# Nanobody variants against the endoribonuclease YbeY

The nanobody covers a patch of the endoribonuclease YbeY where a helix lies beside several β-strands, a surface that mixes hydrophobic and charged side chains. All structures and outcomes here are computed, not measured by experiment.

Target sequence: MDAAAKRLRISYKKIKDEVLGKEYDLSLAFLSASEMRDVTIRTKNKDKVSNVLSFPLSKTSGEILICRKAAAPFSVGYLFIHGLFHLKGFKHGVRMETQERRILKQFKLRMHEQNSHRN

Starting nanobody: QVQLQESGGGLVQPGSSLRLSCAASGNFMLGAYYHWVRQAPGKGPEWVSSIDGLGGTTNYATSVKGRFSISRDNPSKTLYLQMNSLRPEDSAVYYCAASYGRLNPEELLSGGYRGQGTQVTVSS

Backbone model:
């Protein structure tokens, strides 16, 4: 992880432990746009660049893939939390959104990227 | 990062069978393709076979189709290549590799997502 990524101060392990537990074996990878497009075609039959994909391997293991280039307007931290709740078995809806907001608040993360300060 | 280790190579006679294994550890790349690539002395790397880690879709080079079979056991994180009706031209070092995107055989072997290789020698 380069110095720019460290400015986000995201502790992926601590967030994973909170949502899935310390014994969950999580693989996390960041893909280029072309890599994510290839995976999305193969796994979803859609020719697009997904921002986040989650794949369970077992009840206690799985993988999250994130494409930073496809994240806007969402933050990477939000996409990671979103992926964790999918691995936990949640479906899109109010219950999942409530849990996502709770974790975002706990770790002081935003759902969306903030770019106004650079102007 | 996934760590890959091949095994099961050896010296056999033409017509024999061998089963190669590739054990994966570390980050398990579920959404990736896994590949076998081989390289004979003095030649460039040649793609042999690929399997989609999730859907199980397999692809083979025409030179091995019908004789080789790729498979994967996700619980054990192990990739296999069953090689039947071996010929002298199958002699090579066999590497397993992983990729999320499409890579040519040279890119597969130059990256950090491949094993050390296992030697297969088919000779009378």
């Amino acid at each position: 992880m380069d110095a720019a990524a460290k400015r986000l101060r995201i502790s992926y392990k601590k967030i994973k432990d909170e949502v899935l537990g310390k014994e969950y074996d999580l693989s996390l990878a960041f893909l280029s746009a072309s890599e994510m497009r290839d995976v999305t075609i193969r796994t979803k039959n859609k020719d697009k660049v997904s921002n986040v994909l989650s794949f369970p391997l077992s009840k206690t293991s799985g993988e999250i893939l994130i494409c930073r280039k496809a994240a806007a307007p969402f933050s990477v931290g939000y996409l990671f939390i979103h992926g964790l709740f999918h691995l936990k078995g949640f479906k899109h809806g109010v219950r999942m959104e409530t849990q996502e907001r709770r974790i975002l608040k706990q770790f002081k993360l935003r759902m969306h990227e903030q770019n106004s300060h650079r102007n | 990062q996934v760590q890959l280790q091949e095994s099961g190579g050896g010296l056999v006679q033409p017509g024999s069978s061998l089963r190669l294994s590739c054990a994966a550890s570390g980050n398990f790349m579920l959404g990736a393709y896994y590949h076998w690539v081989r390289q004979a002395p003095g030649k460039g790397p040649e793609w042999v076979s690929s399997i989609d880690g999730l859907g199980g879709t397999t692809n083979y080079a025409t030179s091995v189709k019908g004789r080789f079979s790729i498979s994967r056991d996700n619980p054990s994180k192990t990739l296999y290549l069953q090689m039947n009706s071996l010929r002298p031209e199958d002699s090579a070092v066999y590497y397993c590799a992983a990729s999320y995107g499409r890579l040519n055989p040279e890119e597969l072997l130059s990256g950090g997502y491949r094993g050390q290789g296992t030697q297969v020698t088919v000779s009378s």

Numbering runs sequentially along each chain rather than by an antibody scheme. At the start, the binder's CDR1 loop crosses target strand residues S27, F55, L57 and E63, while CDR3 meets the helix around E35, D38 and V39. All three CDRs reach target R42. Each variant is made from, and compared with, the best design so far, called the parent sequence.

1. Under L30E, predicted binding is severely impaired. In the parent, this CDR1 leucine rests against target F55, L57 and E63. The variant has no reliable pose, but a carboxylate is probably ill suited to a site between two hydrophobic side chains and another acid.

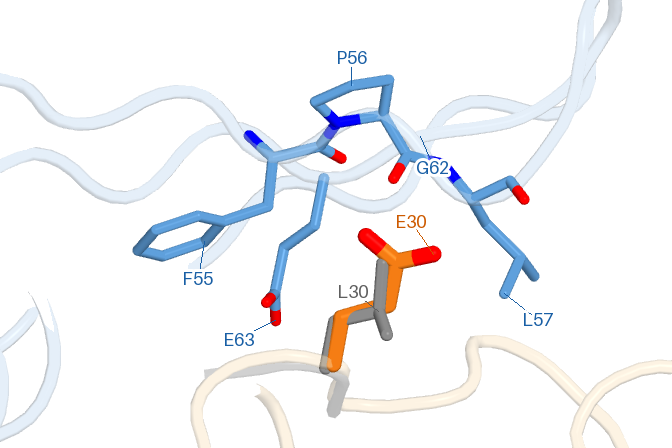
L30E overlaid on the parent's pose, with the old side chain gray, the new one orange and target residues, including F55, L57 and E63, blue. The close-ups each come from a single predicted structure, whose polar contacts are dashed; a bond that most other predictions lack is treated as absent in the text.

2. With M29L and A32G in CDR1 and G101P in CDR3, modelled engagement of the target wanes. The original residues only graze the target, M29 at E63, A32 at R42, and G101 at E35 and D38. The variant's placement is uncertain. Glycine and proline may alter the loop conformations, but no single substitution can be blamed.

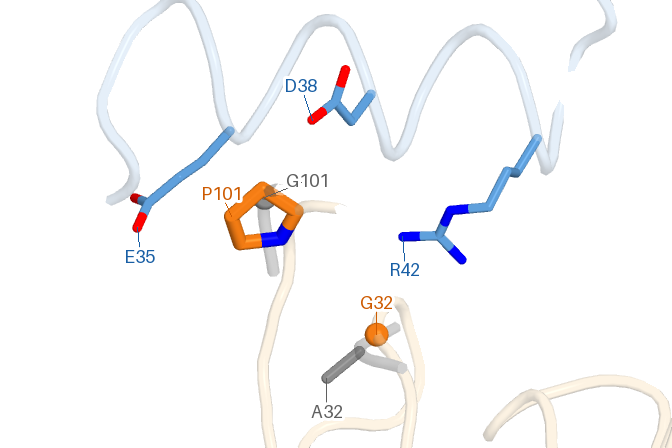
G101P and A32G beside target E35, D38 and R42.

3. Putting R102F into CDR3 sharply decreases predicted affinity. Binder R102 makes a backbone hydrogen bond to target D38, which phenylalanine could in principle keep. Without a dependable model of the variant, one can only suggest that a positive, polar side chain suits this acidic neighbourhood better than a hydrophobic ring.

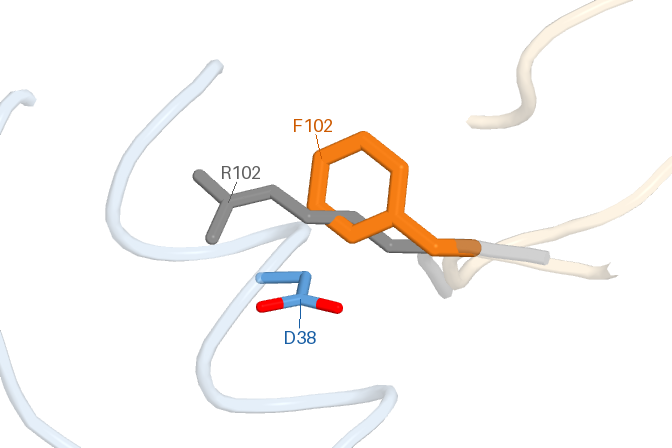
R102F beside target D38.

4. Next to the parent sequence, the N27D, L30I, Y100F variant is expected to bind far worse. In the parent, binder N27 touches target S27, L30 sits by target F55, and Y100 in CDR3 lies against target A29, L31, E35, V39 and L65 while hydrogen-bonding to E63. The new contacts are unresolved. Losing the tyrosine hydroxyl and adding an acid are both plausible costs, but cannot be separated here.

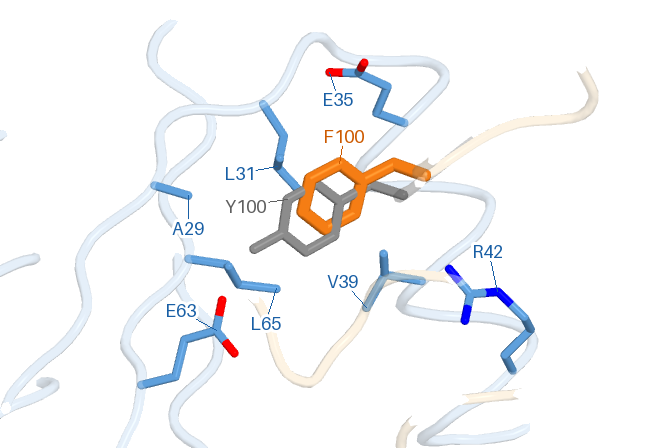
Y100F among target L31, E35, V39, E63 and L65.

5. In the predictions, Y33Q appears to boost binding greatly. This CDR1 position lies against target R42 both before and after, and binder F28 loses its contact with target L57, so the contacts do not explain the gain. A slimmer, flexible amide may fit more easily beside the arginine. Q33 is carried forward.

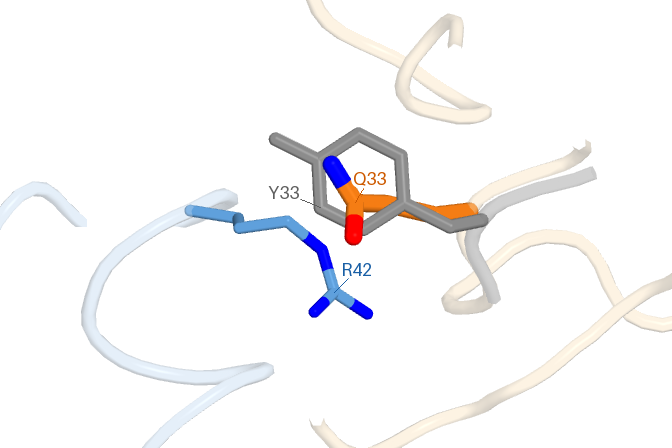
Y33Q beside target R42.

6. For modelled binding, the combination of N27F, A32Q and G101P is very harmful. It replaces a binder asparagine lying against target S27 and two small residues that skim the helix at R42, E35 and D38. No trustworthy pose emerges, so added bulk in CDR1 and a stiffened CDR3 both remain possible causes.

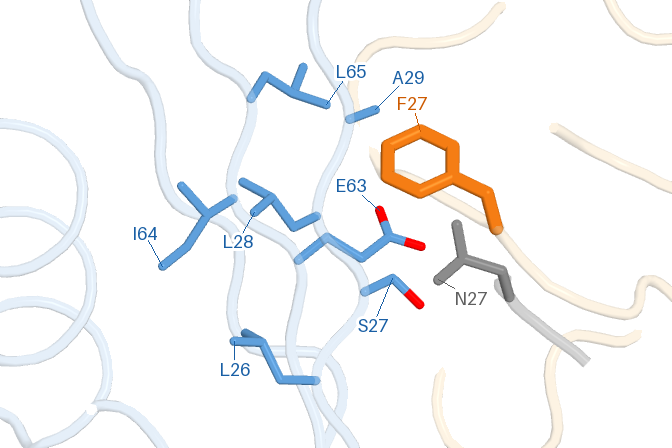
N27F near target S27, L28, A29 and E63.

7. Under N27H, G31A and G101M, predicted binding is improved. Binder H27 reaches beyond target S27 to L28 and A29, hydrogen-bonding to the L28 backbone and to E63. Binder A31 keeps the glycine's backbone bonds to target R42 and E63 and adds contact with F55. M101 lies along target S34, E35 and D38, where glycine hardly reached, and binder F28 regains target L57. Any of these could contribute, and all three substitutions join the parent sequence.

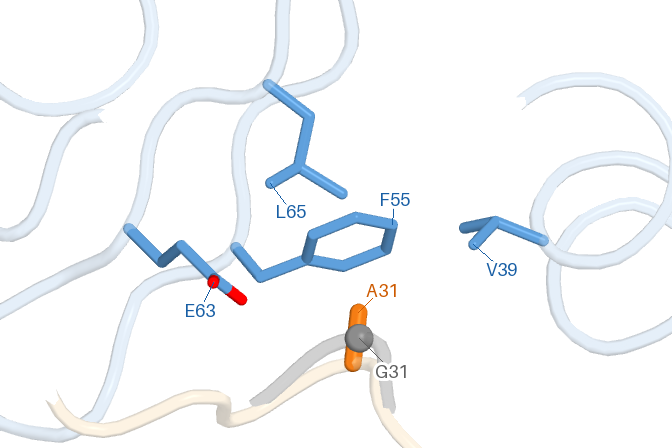
G31A near target V39, F55, E63 and L65.

8. With L30I, modelled engagement is essentially unchanged. Isoleucine keeps the leucine's contacts with target F55, L57 and E63, including the backbone hydrogen bond, and also touches G62. The site seems to accept either aliphatic shape, which makes L30I a less likely culprit in variant 4. The parent keeps L30.

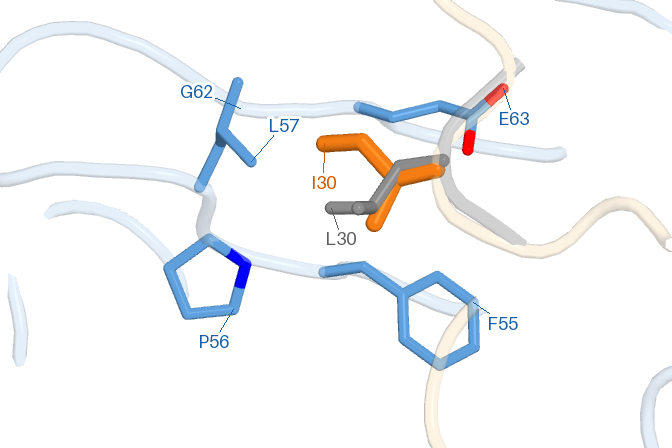
L30I beside target F55, L57, G62 and E63.

9. Introducing A32K, Q33Y and M101K decreases predicted affinity steeply. In the parent, binder A32 brushes target R42, Q33 rests against it, and M101 covers target S34, E35 and D38. The variant cannot be placed reliably. It undoes the favorable change of variant 5, and a lysine at binder position 32 could also repel R42.

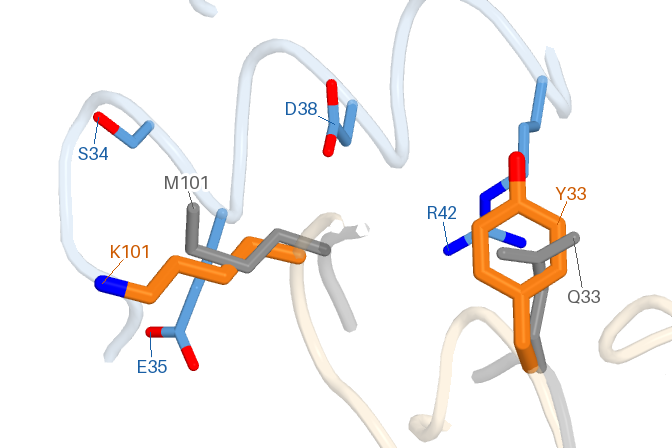
M101K and Q33Y overlaid on the parent's pose, with target S34, E35, D38 and R42.

10. Compared with the parent sequence, the L30W variant is expected to bind much worse. Tryptophan still meets target L57 and E63 but loses F55. Nearby, binder H27 loses its hydrogen bond to target E63, Y100 its packing against that glutamate, and F28 its contact with target L57. The indole is probably too large to sit here without disturbing its neighbours.

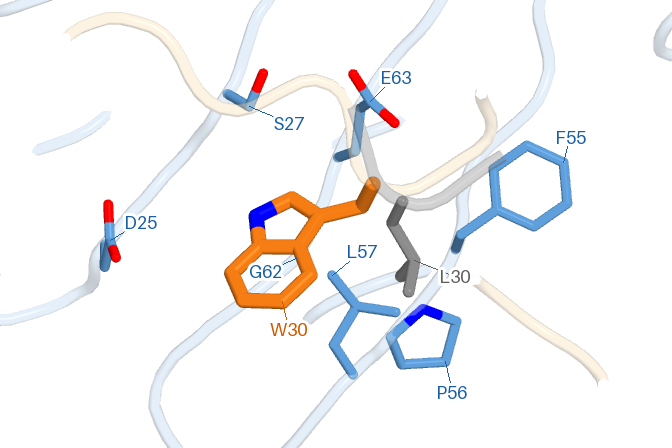
L30W near target S27, F55, L57 and E63.

11. By computation, Y100N appears to compromise binding badly. The parent's tyrosine spans strands and helix, touching target A29, L31, E35, V39 and L65 and hydrogen-bonding to E63. The variant yields no credible pose, but asparagine is presumably too short and polar to cover this largely hydrophobic patch.

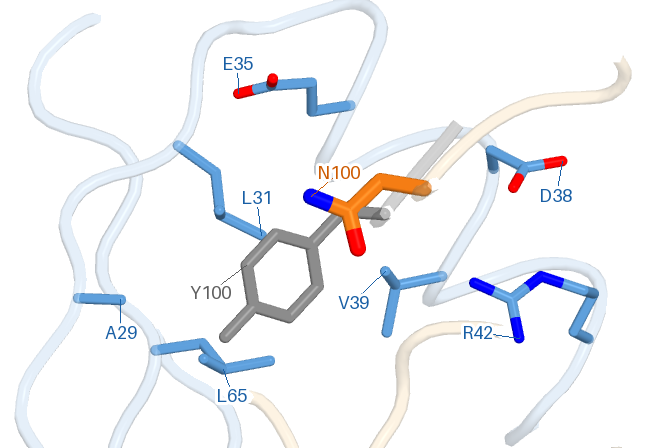
Y100N among target A29, L31, E35, V39 and L65.

12. For predicted binding, H27N, F28I and M101K together are beneficial. Binder I28 keeps the backbone bond to target S27 and the contact with L57, and now also packs against S27. K101 covers the same helix residues as methionine and adds a hydrogen bond to target S34, and its charge may complement E35 and D38. Binder N27 holds target S27 and the L28 backbone but gives up the histidine's other contacts, while binder L54 and Y100 lose target T43 and A29, respectively. The net gain belongs to the set, and all three are carried forward.

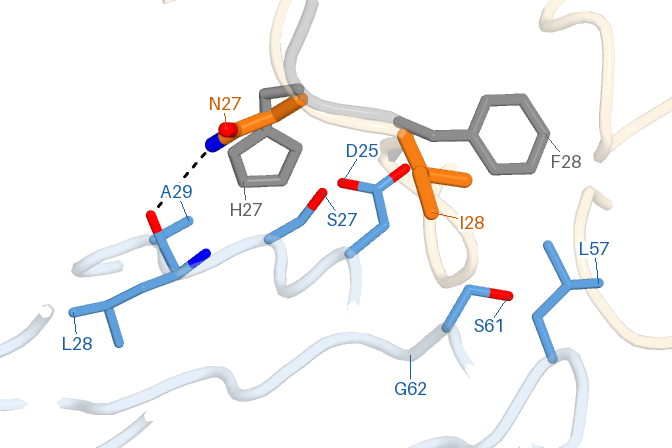
H27N and F28I near target S27, L28, A29 and L57.

13. Under Y100V, computed binding is heavily impaired. Valine retains contact with target E35 and the backbone bond to R42, but loses L31, V39, L65 and the hydrogen bond to E63. Binder N27 and K101 also lose hydrogen bonds, and new contacts from binder A31 and L54 evidently do not compensate. Hydrophobicity without the tyrosine's reach seems insufficient.

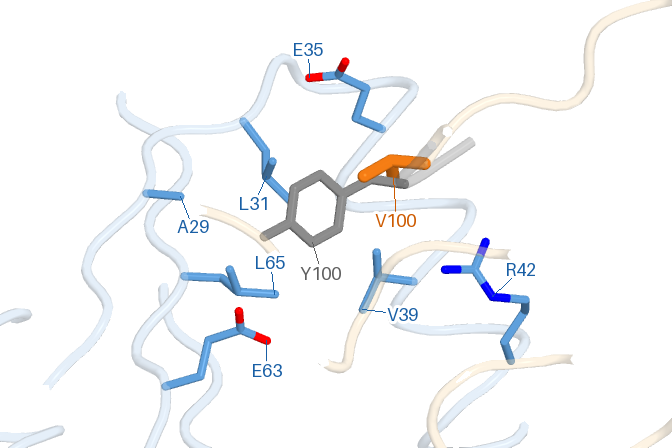
Y100V among target L31, E35, V39, E63 and L65.

14. With N27F alone, modelled engagement weakens. Phenylalanine only skims target S27 and lacks the asparagine's hydrogen bond to the target L28 backbone, while binder framework residue N74 loses target L57. Both asparagine and histidine can make that bond, suggesting that this strand prefers a polar partner.

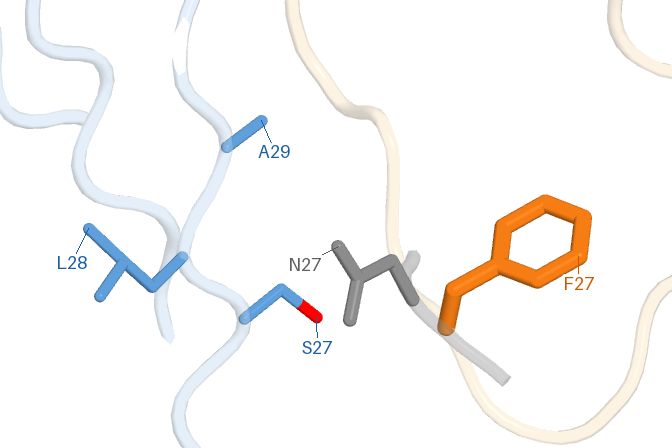
N27F beside target S27, L28 and A29.

15. Combining Q33Y, K101T and R102G greatly decreases predicted affinity. Binder Y33 gains a hydrogen bond to target R42, and T101 trades its hold on target S34 for a hydrogen bond to D38. G102 loses the backbone bond to D38. Removing two positive charges beside the helix's acids may be costly, as may restoring the tyrosine, but their shares are unknown.

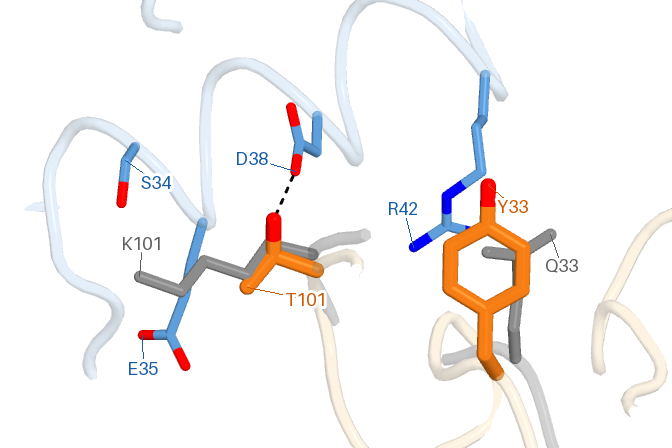
K101T and Q33Y with target S34, E35, D38 and R42.

16. Against the parent sequence, the I28L, Q33S, S99F variant is expected to bind far worse. The new leucine keeps target S27 but exchanges L57 for G62. Binder S33 scarcely reaches target R42, and CDR3 position 99 stays marginal there despite its added bulk. Binder M29 gains a backbone bond to target E63, but N27 and K101 lose their hydrogen bonds. Several small losses may be adding up.

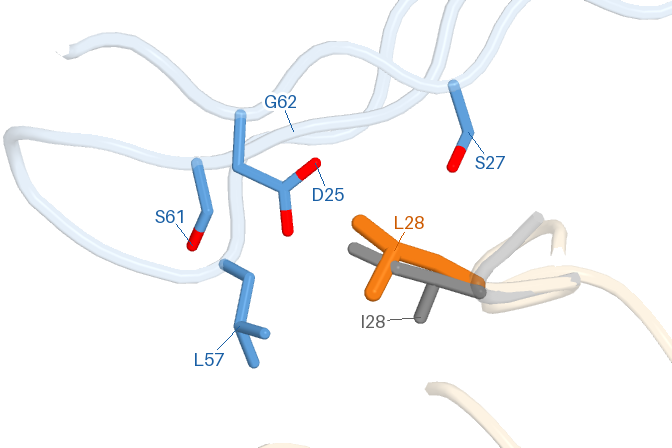
I28L near target S27, L57 and G62.

17. In the predictions, L30N appears to compromise binding severely. Asparagine keeps contact with target L57 and the backbone bond to E63, and even hydrogen-bonds to the F55 backbone, but no longer packs against F55 or E63. A polar bond seems a poor exchange for the leucine's hydrophobic fit.

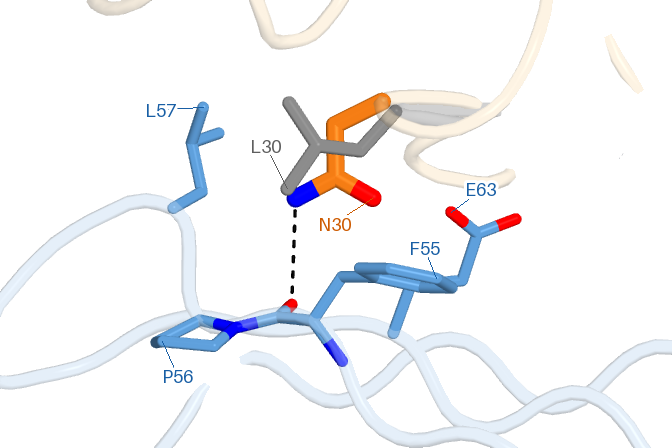
L30N beside target F55, P56, L57 and E63.

The best design overall is variant 12, which differs from the start by F28I, G31A, Y33Q and G101K. It is predicted to bind far better than the starting nanobody, and its interface is modelled with confidence.

Final sequence: QVQLQESGGGLVQPGSSLRLSCAASGNIMLAAQYHWVRQAPGKGPEWVSSIDGLGGTTNYATSVKGRFSISRDNPSKTLYLQMNSLRPEDSAVYYCAASYKRLNPEELLSGGYRGQGTQVTVSS

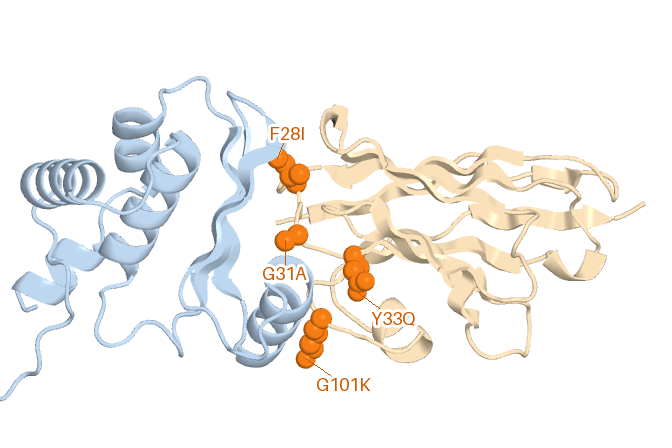
The final complex, with the target pale blue, the binder pale orange and side chains that differ from the start as orange spheres.

The predictions favor a binder anchored at positions 30 and 100. Position 30 wants leucine or isoleucine against target F55 and L57, and fares badly with an acid, an amide or a bulky indole. Position 100 wants tyrosine, which covers target L31, V39 and L65 while bonding to E63, and shorter side chains are best avoided there.

Along the strands, the favored combination has a hydrogen-bonding residue rather than phenylalanine at binder position 27, isoleucine at 28, and alanine at 31, whose backbone bonds to target R42 and E63. At the helix, binder D52 forms a salt bridge with R42, though its contribution is untested, and glutamine is strongly preferred to tyrosine at binder position 33. Beside target E35 and D38, the predictions lean toward long, basic side chains at binder positions 101 and 102, with phenylalanine disfavored at 102. The support for I28, A31 and K101 comes only from combined substitutions, so those preferences are the more tentative.